Designing an antibody against hypoxanthine phosphoribosyltransferase

The target is hypoxanthine phosphoribosyltransferase from the FCB group: MRTLISEVDILARVRELAFQIAADDSTPPVVLGILNGAVPFMMELLRQFPEDYAQSADWDFVDASSYAGEVSTGIVKIDRGPVMDCSGRPVLVVDGIVDTGRTIDAVLRHLHTLSPSTVRVATLLDKPSRRVVSVPVDYCGFEIDDHFVVGFGMDVDQRYRSLRFIGVVDDDTEV

The starting Fv, with its heavy chain (HC) and light chain (LC) each numbered sequentially: VH: QVQLVQSGAEVKKPGASVKVSCKASGYTFTIYPMHWVRQAPGQGLEYMGWIGGGNGRTNYAQKFQGRVTMTRDTSISTVYMEVRRLRSDDTAVYYCATGADLLDVWGQGTLVTVSS VL: DIVMTQSPSSLSASVGDRVTITCRASQNISYLLHWYQHEPGKAPKLLIYAADLLAGGVTSRFSGSGSGTDFTLTISTLQPEDFATYYCLQHLNGKYTFGGGTKVDIK

The two are predicted to dock like this:
Amino acid sequence: MRTLISEVDILARVRELAFQIAADDSTPPVVLGILNGAVPFMMELLRQFPEDYAQSADWDFVDASSYAGEVSTGIVKIDRGPVMDCSGRPVLVVDGIVDTGRTIDAVLRHLHTLSPSTVRVATLLDKPSRRVVSVPVDYCGFEIDDHFVVGFGMDVDQRYRSLRFIGVVDDDTEV
Amino acid sequence: QVQLVQSGAEVKKPGASVKVSCKASGYTFTIYPMHWVRQAPGQGLEYMGWIGGGNGRTNYAQKFQGRVTMTRDTSISTVYMEVRRLRSDDTAVYYCATGADLLDVWGQGTLVTVSS
Amino acid sequence: DIVMTQSPSSLSASVGDRVTITCRASQNISYLLHWYQHEPGKAPKLLIYAADLLAGGVTSRFSGSGSGTDFTLTISTLQPEDFATYYCLQHLNGKYTFGGGTKVDIK
């Protein structure tokens, strides 16, 4: 396994994104993390918001599953939507990585049933070469090539989520 | 199962007000907004507005701004929709609707008749 | 408010026909368009949501397509239970507008 993005670079970039988000819209949003991969990125993002902005932001989670089993059909189900009332509120969807866009698409379709005022998308990693469904990515930490990555929330078989950096899985990486 | 049960039919004179209730069960009332839609005789569906069950925020269609008020009582999972200064062309069946899949659960409808 | 123009306002068709109904939005609404079936005396029924997704329990004879401003509902093989009025509904930025409706009558 090799390091693709260091802890220092991740933390610096997340801080930049936090200030950019707050500067773009002074109305603090409901921040919705997509479980489980988004959690480290979302927590760091919330910690880096300007203090006044952070005090008024709410946050919750969405549990979405793309498929349980073997061959993916591209179907994504929302197993748990947010319990926070999003009606008339700006919403910021947070994900660890966007590749096909299917998860973000399903989450956005669900969120629109909740009558938010606006919906924006933030991701730590973007793999646009893997895109199958066109989705907005309003804030992107790092655009990466088609690597199989782990760390900072991203996993293989629930492993490596707690790495403080983003690593590339190779043939010698124990899985 | 999600259910929406509305109050009964009403007959009103022009200039009066009407308040229709919609009681929800079978889902978390505070997550999904409640929508109101009406249909006048011989006419299409007309969207009126929504209210957030938890936060009480409202959004009214422009035609109804200033005449419609929506409120809710979270303790009994009930939404109220009031139309003031009724006119004869407010005669319609009024529906509440909600759902995780966008207006997929509807109340039975409440006929409001406005006549002198 | 966004205006939804639905066409035709009515049509006559026979069992087995392919029926196409259109809605046009006055501005870009992305995929935020839904289709409802309405029979007199009943509550409206969701058929298609988010332009092209089939609602639960709805037969695959119904399909939706389009994005942006132009949207289509298709009934591939009309059945006796499909004679009803059909409405599109848009919901951009928490604001909602129905189309004028399309009445599908038996020929």
């Amino acid at each position: 396994m090799r390091t693709l993005i260091s802890e220092v670079d991740i933390l610096a970039r997340v801080r930049e994104l936090a200030f950019q988000i707050a500067a773009d819209d002074s109305t603090p949003p409901v921040v919705l993390g997509i479980l489980n991969g988004a959690v480290p990125f979302m927590m760091e993002l919330l910690r880096q918001f300007p203090e006044d902005y952070a005090q008024s932001a709410d946050w919750d989670f969405v549990d979405a599953s793309s498929y349980a089993g073997e061959v993916s059909t591209g179907i994504v189900k929302i197993d748990r939507g947010p319990v926070m009332d999003c009606s008339g509120r700006p919403v910021l969807v947070v994900d660890g990585i966007v590749d096909t866009g299917r998860t973000i698409d399903a989450v956005l379709r669900h969120l629109h049933t909740l009558s938010p005022s606006t919906v924006r998308v933030a991701t730590l990693l973007d793999k646009p070469s893997r895109r199958v469904v066109s989705v907005p990515v309003d804030y992107c930490g790092f655009e990466i090539d088609d690597h199989f990555v782990v760390g900072f929330g991203m996993d293989v078989d629930q492993r490596y989520r707690s790495l403080r950096f983003i690593g590339v899985v190779d043939d010698d990486t124990e899985v | 199962q999600v259910q929406l049960v509305q109050s009964g039919a009403e007959v009103k004179k022009p200039g009066a007000s009407v308040k229709v209730s919609c009681k929800a069960s079978g889902y978390t009332f505070t997550i999904y907004p409640m929508h109101w839609v009406r249909q006048a005789p011989g006419q299409g569906l007309e969207y009126m507005g929504w209210i957030g069950g938890g936060n009480g925020r409202t959004n009214y269609a422009q035609k109804f701004q200033g005449r419609v008020t929506m409120t809710r009582d979270t303790s009994i999972s009930t939404v109220y929709m009031e139309v003031r200064r009724l006119r004869s062309d407010d005669t319609a069946v009024y529906y509440c609707a909600t759902g995780a899949d966008l207006l997929d659960v509807w109340g039975q409808g409440t006929l409001v008749t406005v006549s002198s | 408010d966004i205006v939804m123009t639905q066409s035709p306002s009515s049509l006559s068709a026979s069992v087995g026909d392919r029926v196409t109904i259109t809605c046009r939005a006055s501005q870009n609404i992305s995929y935020l368009l839904h289709w409802y079936q309405h029979e007199p005396g009943k509550a409206p029924k969701l058929l298609i949501y988010a332009a092209d997704l089939l609602a639960g329990g709805v037969t695959s004879r119904f399909s939706g397509s389009g994005s942006g401003t132009d949207f289509t509902l298709t009934i591939s093989t009309l059945q006796p239970e499909d004679f009803a009025t059909y409405y599109c509904l848009q919901h951009l930025n928490g604001k909602y507008t129905f189309g004028g409706g399309t009445k599908v009558d038996i020929k």

All structures and binding effects described here are computed, not measured.

Problem: What does HC G52L, in CDR-H2, do to the starting design?

Solution: The variant scores far below it. Gly52 only grazes the target's Asp85 and Ser87, and with leucine the model finds no reliable binding pose. There is probably too little room for a bulky side chain.

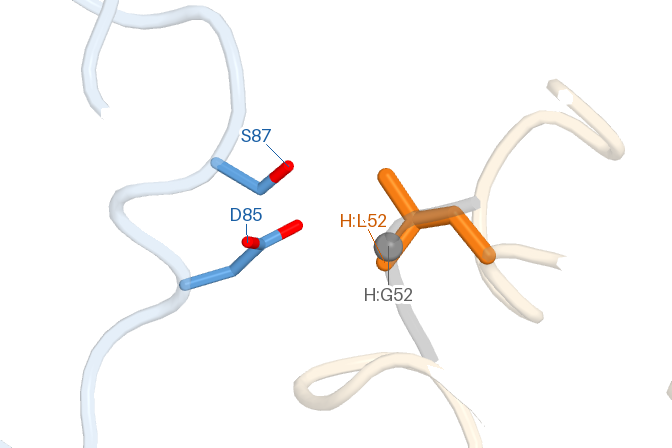
HC G52L near target Asp85 and Ser87, with the old side chain gray, the new one orange and target residues blue. These views use one predicted model apiece and draw its polar contacts as dashes; a bond that most other predictions lack is treated as absent in the text.

Problem: How does HC I31T + HC N55S, spanning CDR-H1 and CDR-H2, fare?

Solution: It is much less likely to bind, by the model. Ile31 rests against target Val83, while Asn55 hydrogen-bonds to target Asp85 and the backbone of Ser87. The variant has no dependable pose. Threonine offers less hydrophobic surface and serine less reach, so either could be responsible.

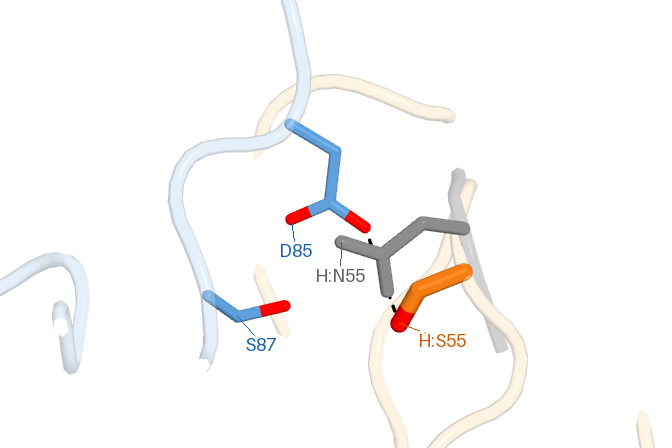
HC N55S with target Asp85 and Ser87.

Problem: What follows from HC G54S + LC D52N, one substitution in each chain's second CDR?

Solution: This pair comes out far behind in the prediction. The Gly54 backbone hydrogen-bonds to target Asp85, and LC Asp52 forms a salt bridge with target Arg109. Asparagine lacks that charge and serine may strain the loop, but no clear pose emerges to tell these effects apart.

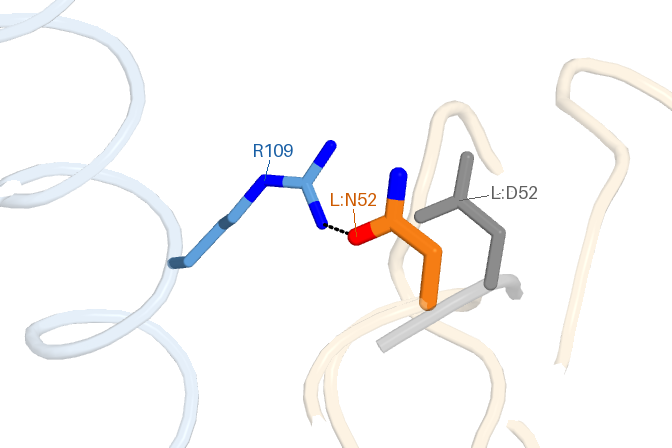
LC D52N with target Arg109.

Problem: How do two arginines, HC N55R + HC A100R, compare with the start?

Solution: They score far below it, and the model cannot place the antibody with confidence. Arginine could pair with target Asp85, but may be too long to reproduce Asn55's close hydrogen bonds. It might also crowd position 100 in CDR-H3, whose backbone bonds to target Thr113.

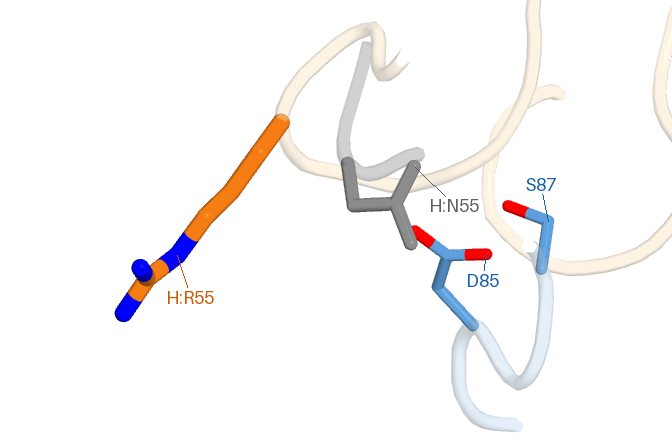
HC N55R with target Asp85 and Ser87.

Problem: What if both arginines sit in CDR-H2, as HC G53R + HC N55R?

Solution: Binding is far less likely, by the model. Gly53 lightly touches target Asp85 and Asn55 bonds to it, whereas the variant has no trustworthy pose. Fit seems to matter more here than opposite charge, though neither substitution is tested alone.

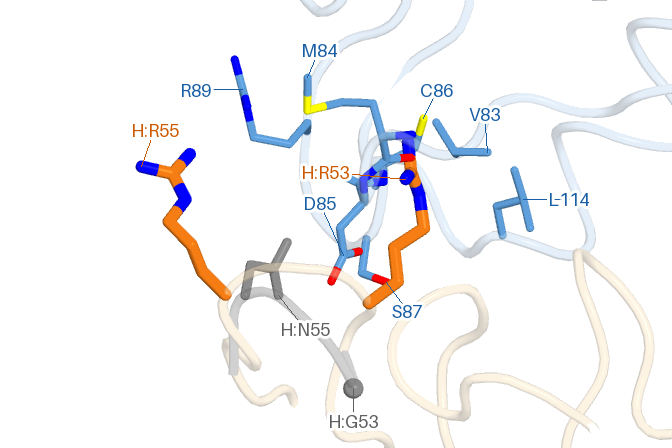
HC G53R + HC N55R laid onto the earlier design's pose, near target Val83, Asp85, Ser87 and Arg89.

Problem: What is the effect of HC I31F + LC Y96T, in CDR-H1 and CDR-L3?

Solution: The pair comes out ahead in the prediction and becomes the current lead. Phe31 covers target Met84 as well as Val83, plausibly a gain from its larger hydrophobic ring. Thr96 loses tyrosine's hydrogen bond to target Ser115, which LC His91 takes over while giving up its packing on target His112. HC Asn55 also loses one bond to Asp85. Credit cannot be divided between the substitutions.

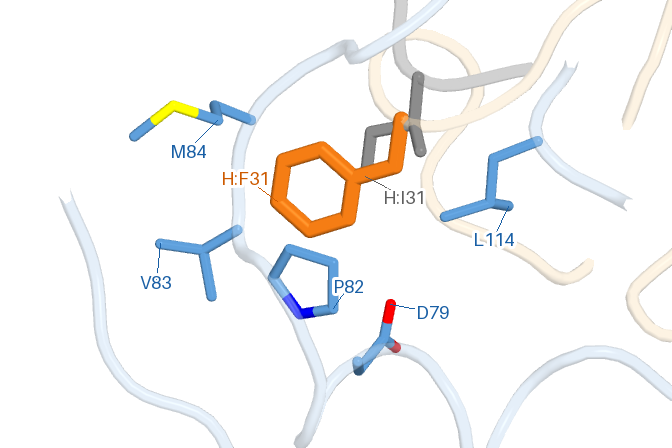
HC I31F with target Pro82, Val83, Met84 and Leu114.

Problem: Where does HC D101Q + LC L32P, in CDR-H3 and CDR-L1, leave the design?

Solution: It scores above the current lead and is carried forward. Gln101 only brushes target Thr113, as aspartate did, and Pro32 lies against target His112, as leucine did. The contacts do not explain the gain. Removing a charge or stiffening a loop might contribute.

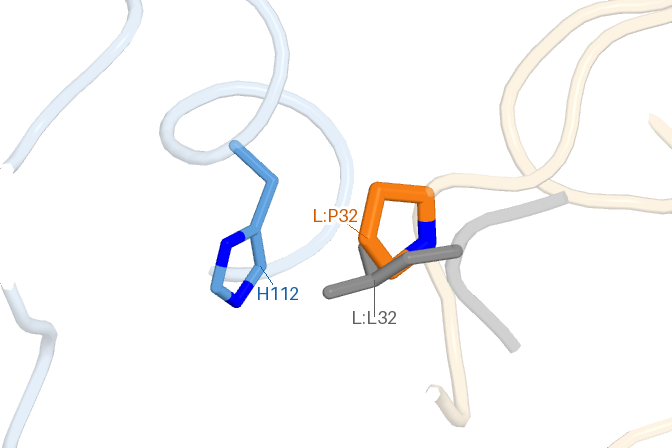
LC L32P with target His112.

Problem: What happens with HC G99P in CDR-H3 and a return to tyrosine in CDR-L3, together HC G99P + LC T96Y?

Solution: The design is more likely to bind, by the model, and both substitutions stay. Pro99 presses against target Thr113, where glycine made no lasting contact. Tyr96 regains its bond to target Ser115, and LC His91 shifts from that serine to pack and hydrogen-bond with target His112. These gains apparently outweigh the contacts that HC Ala100 and HC Leu102 lose with Thr113.

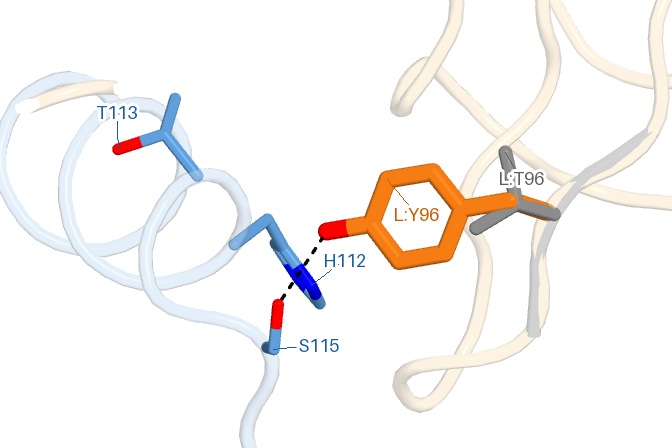
LC T96Y with target His112, Thr113 and Ser115.

Problem: How does HC G53L + LC H91S, in CDR-H2 and CDR-L3, perform?

Solution: It scores below the current lead. Leu53 keeps the backbone bond that glycine now makes to target Asp85. Ser91 still bonds to the backbone of target His112 but lacks histidine's ring to pack against it. HC Phe31 also leaves target Met84, and HC Pro33 leaves Ser115, so lost packing is a plausible cause.

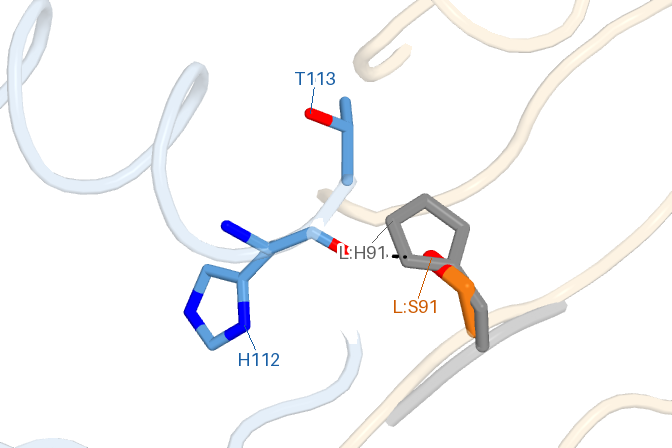
LC H91S with target His112 and Thr113.

Problem: What do two new charges, HC G56D + LC Y31K, bring to CDR-H2 and CDR-L1?

Solution: The variant comes out behind in the prediction. Position 56 has no stable target contact either way. LC Tyr31 lies across target Leu108, Arg109 and His112, and lysine trades that packing for a positive charge near Arg109, a likely penalty. HC Pro33 also loses contact with target Leu114 and Ser115, although HC Asn55 regains a bond to Asp85.

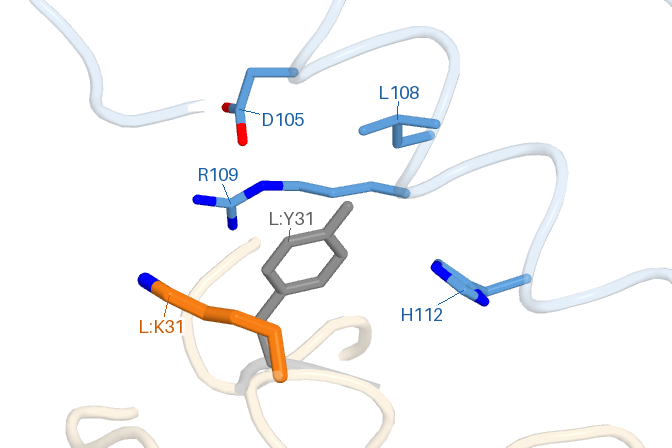
LC Y31K with target Asp105, Leu108, Arg109 and His112.

Problem: What does HC P99A + LC Y96D do in the two third CDRs?

Solution: It scores about level with the current lead, which stays. Ala99 hardly reaches target Thr113, and Asp96 drops the bond to target Ser115. HC Leu102 and LC His91 now pack against Thr113, which may make up the difference.

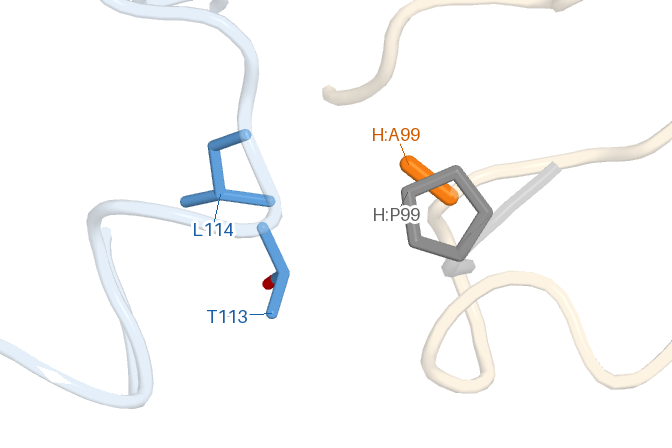
HC P99A with target Thr113 and Leu114.

Problem: Does LC L53I, in CDR-L2, make a difference?

Solution: The prediction is essentially unchanged, and leucine stays. Both hydrophobic side chains sit against target Arg109, suggesting that either shape serves. HC Pro99 loses its packing on target Thr113 at no evident cost.

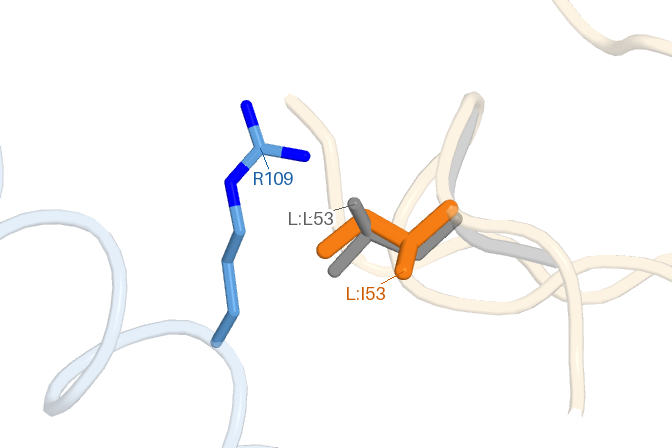
LC L53I with target Arg109.

Problem: What comes of HC L102Q, in CDR-H3?

Solution: It comes out ahead in the prediction and becomes the current lead. Leu102 rests on target His110, whereas glutamine makes no consistent target contact. The contacts therefore do not account for the gain, though a polar residue may suit this spot if it is partly exposed to water.

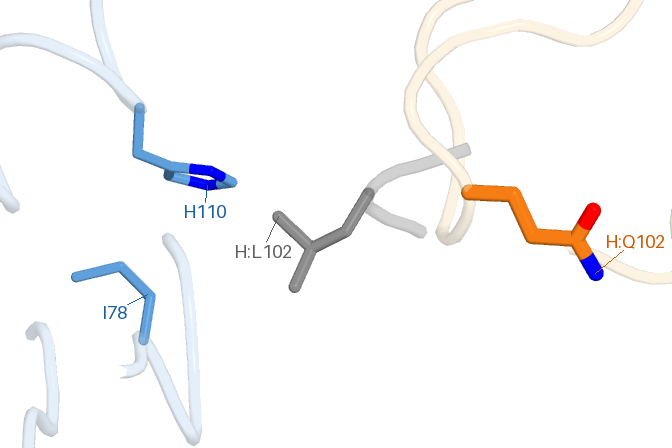
HC L102Q with target Ile78 and His110.

Problem: How does HC H35S + LC A50Q, in CDR-H1 and CDR-L2, compare?

Solution: It is about as likely to bind, by the model, and is not kept. Ser35 gives up histidine's faint contact with target Ser115. Gln50 preserves alanine's packing and backbone bond with target Arg109, so this position appears to have spare room. LC Tyr31 slips off target Leu108.

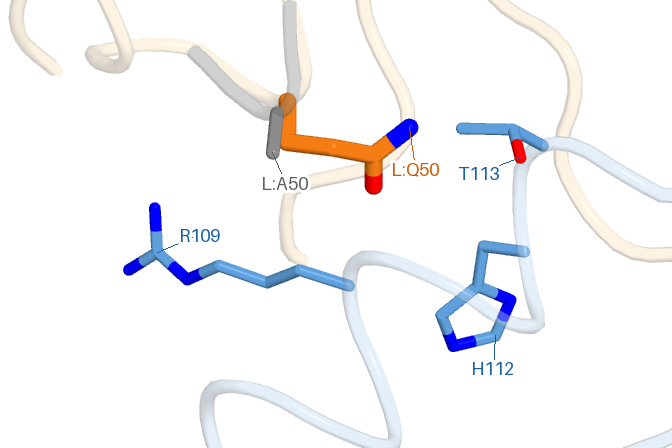
LC A50Q with target Arg109, His112 and Thr113.

Problem: What do two serines, LC Y31S + LC D52S, do in CDR-L1 and CDR-L2?

Solution: They score far below the current lead, with no convincing pose. The step removes both the ring covering target Leu108, Arg109 and His112 and the salt bridge to Arg109. Small, neutral serines probably replace neither, though their separate costs are unknown.

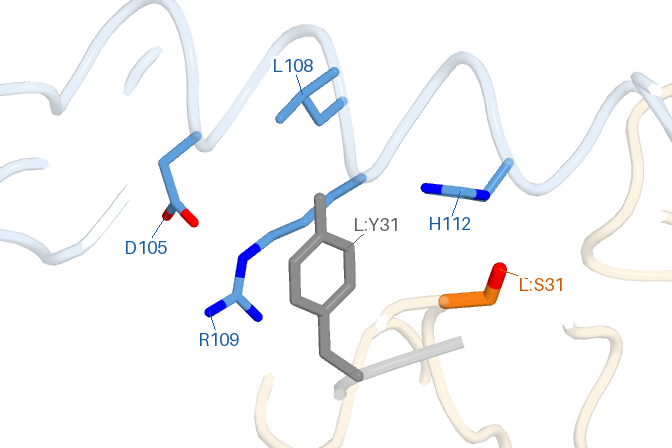
LC Y31S laid onto the earlier design's pose, with target Asp105, Leu108, Arg109 and His112.

Problem: What is the result of HC G54K + LC A50P, in the two second CDRs?

Solution: The pair is less likely to bind, by the model. Lys54 keeps the backbone bond to target Asp85 and adds packing, HC Asn55 gains a bond to the same residue, and Pro50 retains alanine's contacts with target Arg109. Nothing in these contacts explains the drop, which might reflect strain in either loop.

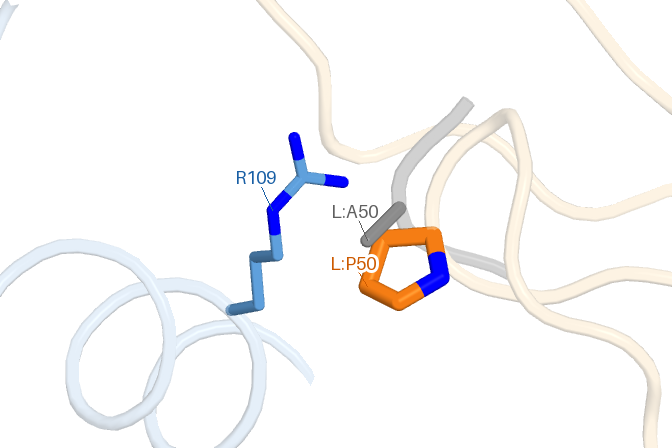
LC A50P with target Arg109.

Problem: What does HC G54I do by itself in CDR-H2?

Solution: It comes out far behind in the prediction. Glycine's backbone bonds to target Asp85, but isoleucine yields no reliable pose. Since the serine and lysine variants also fall behind, the loop may need a backbone shape that glycine adopts most easily.

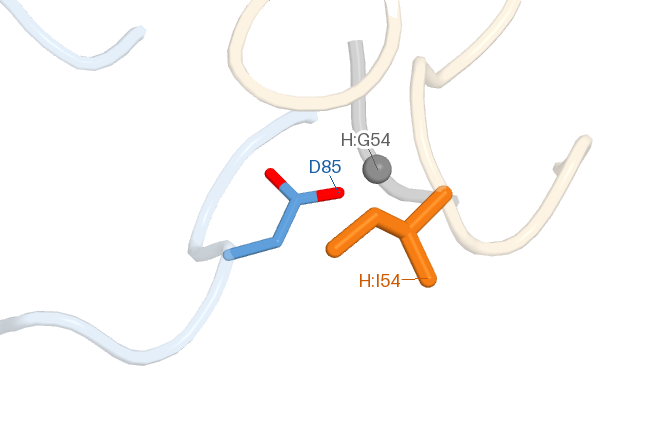
HC G54I with target Asp85.

The best design overall carries HC I31F + HC G99P + HC D101Q + HC L102Q + LC L32P. It scores far above the start, with a confidently predicted interface.

Its sequence is: VH: QVQLVQSGAEVKKPGASVKVSCKASGYTFTFYPMHWVRQAPGQGLEYMGWIGGGNGRTNYAQKFQGRVTMTRDTSISTVYMEVRRLRSDDTAVYYCATPAQQLDVWGQGTLVTVSS VL: DIVMTQSPSSLSASVGDRVTITCRASQNISYPLHWYQHEPGKAPKLLIYAADLLAGGVTSRFSGSGSGTDFTLTISTLQPEDFATYYCLQHLNGKYTFGGGTKVDIK

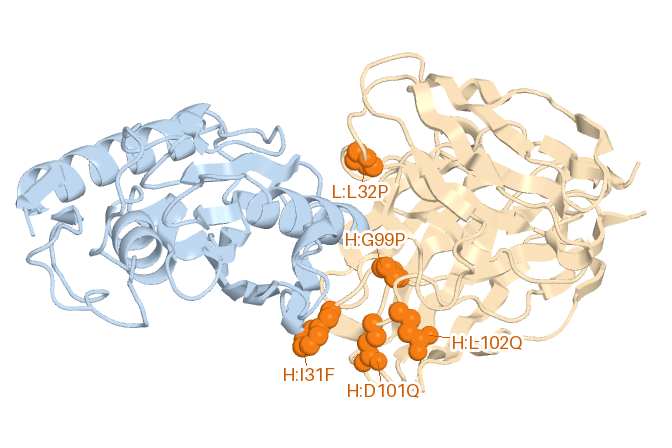
The final complex, with the target pale blue, the binder pale orange and side chains that differ from the start as orange spheres.

Along the target's loop from Val83 to Arg89, the predictions favor a hydrophobic ring at HC 31 over Val83 and Met84, and a compact CDR-H2 around Asp85 and Ser87, with glycines at HC 52 to 54 and asparagine at HC 55. HC Trp50, HC Tyr32 and HC Pro33 add packing around Ser87, Gly88, Leu114 and Ser115, though no step tests them.

On the target's helix, the predictions favor aromatic LC Tyr31 and acidic LC Asp52 at Arg109, with LC His91 and LC Pro32 against His112. HC 102 does better with glutamine than with leucine. LC 53 accepts either leucine or isoleucine, and the contacts of HC Pro99 with Thr113 and LC Tyr96 with Ser115 appear replaceable.

The predictions argue against bulk at HC 52 or HC 54 and, on the evidence of paired substitutions, against replacing HC Asn55, removing LC Asp52's charge or putting a positive charge beside target Arg109.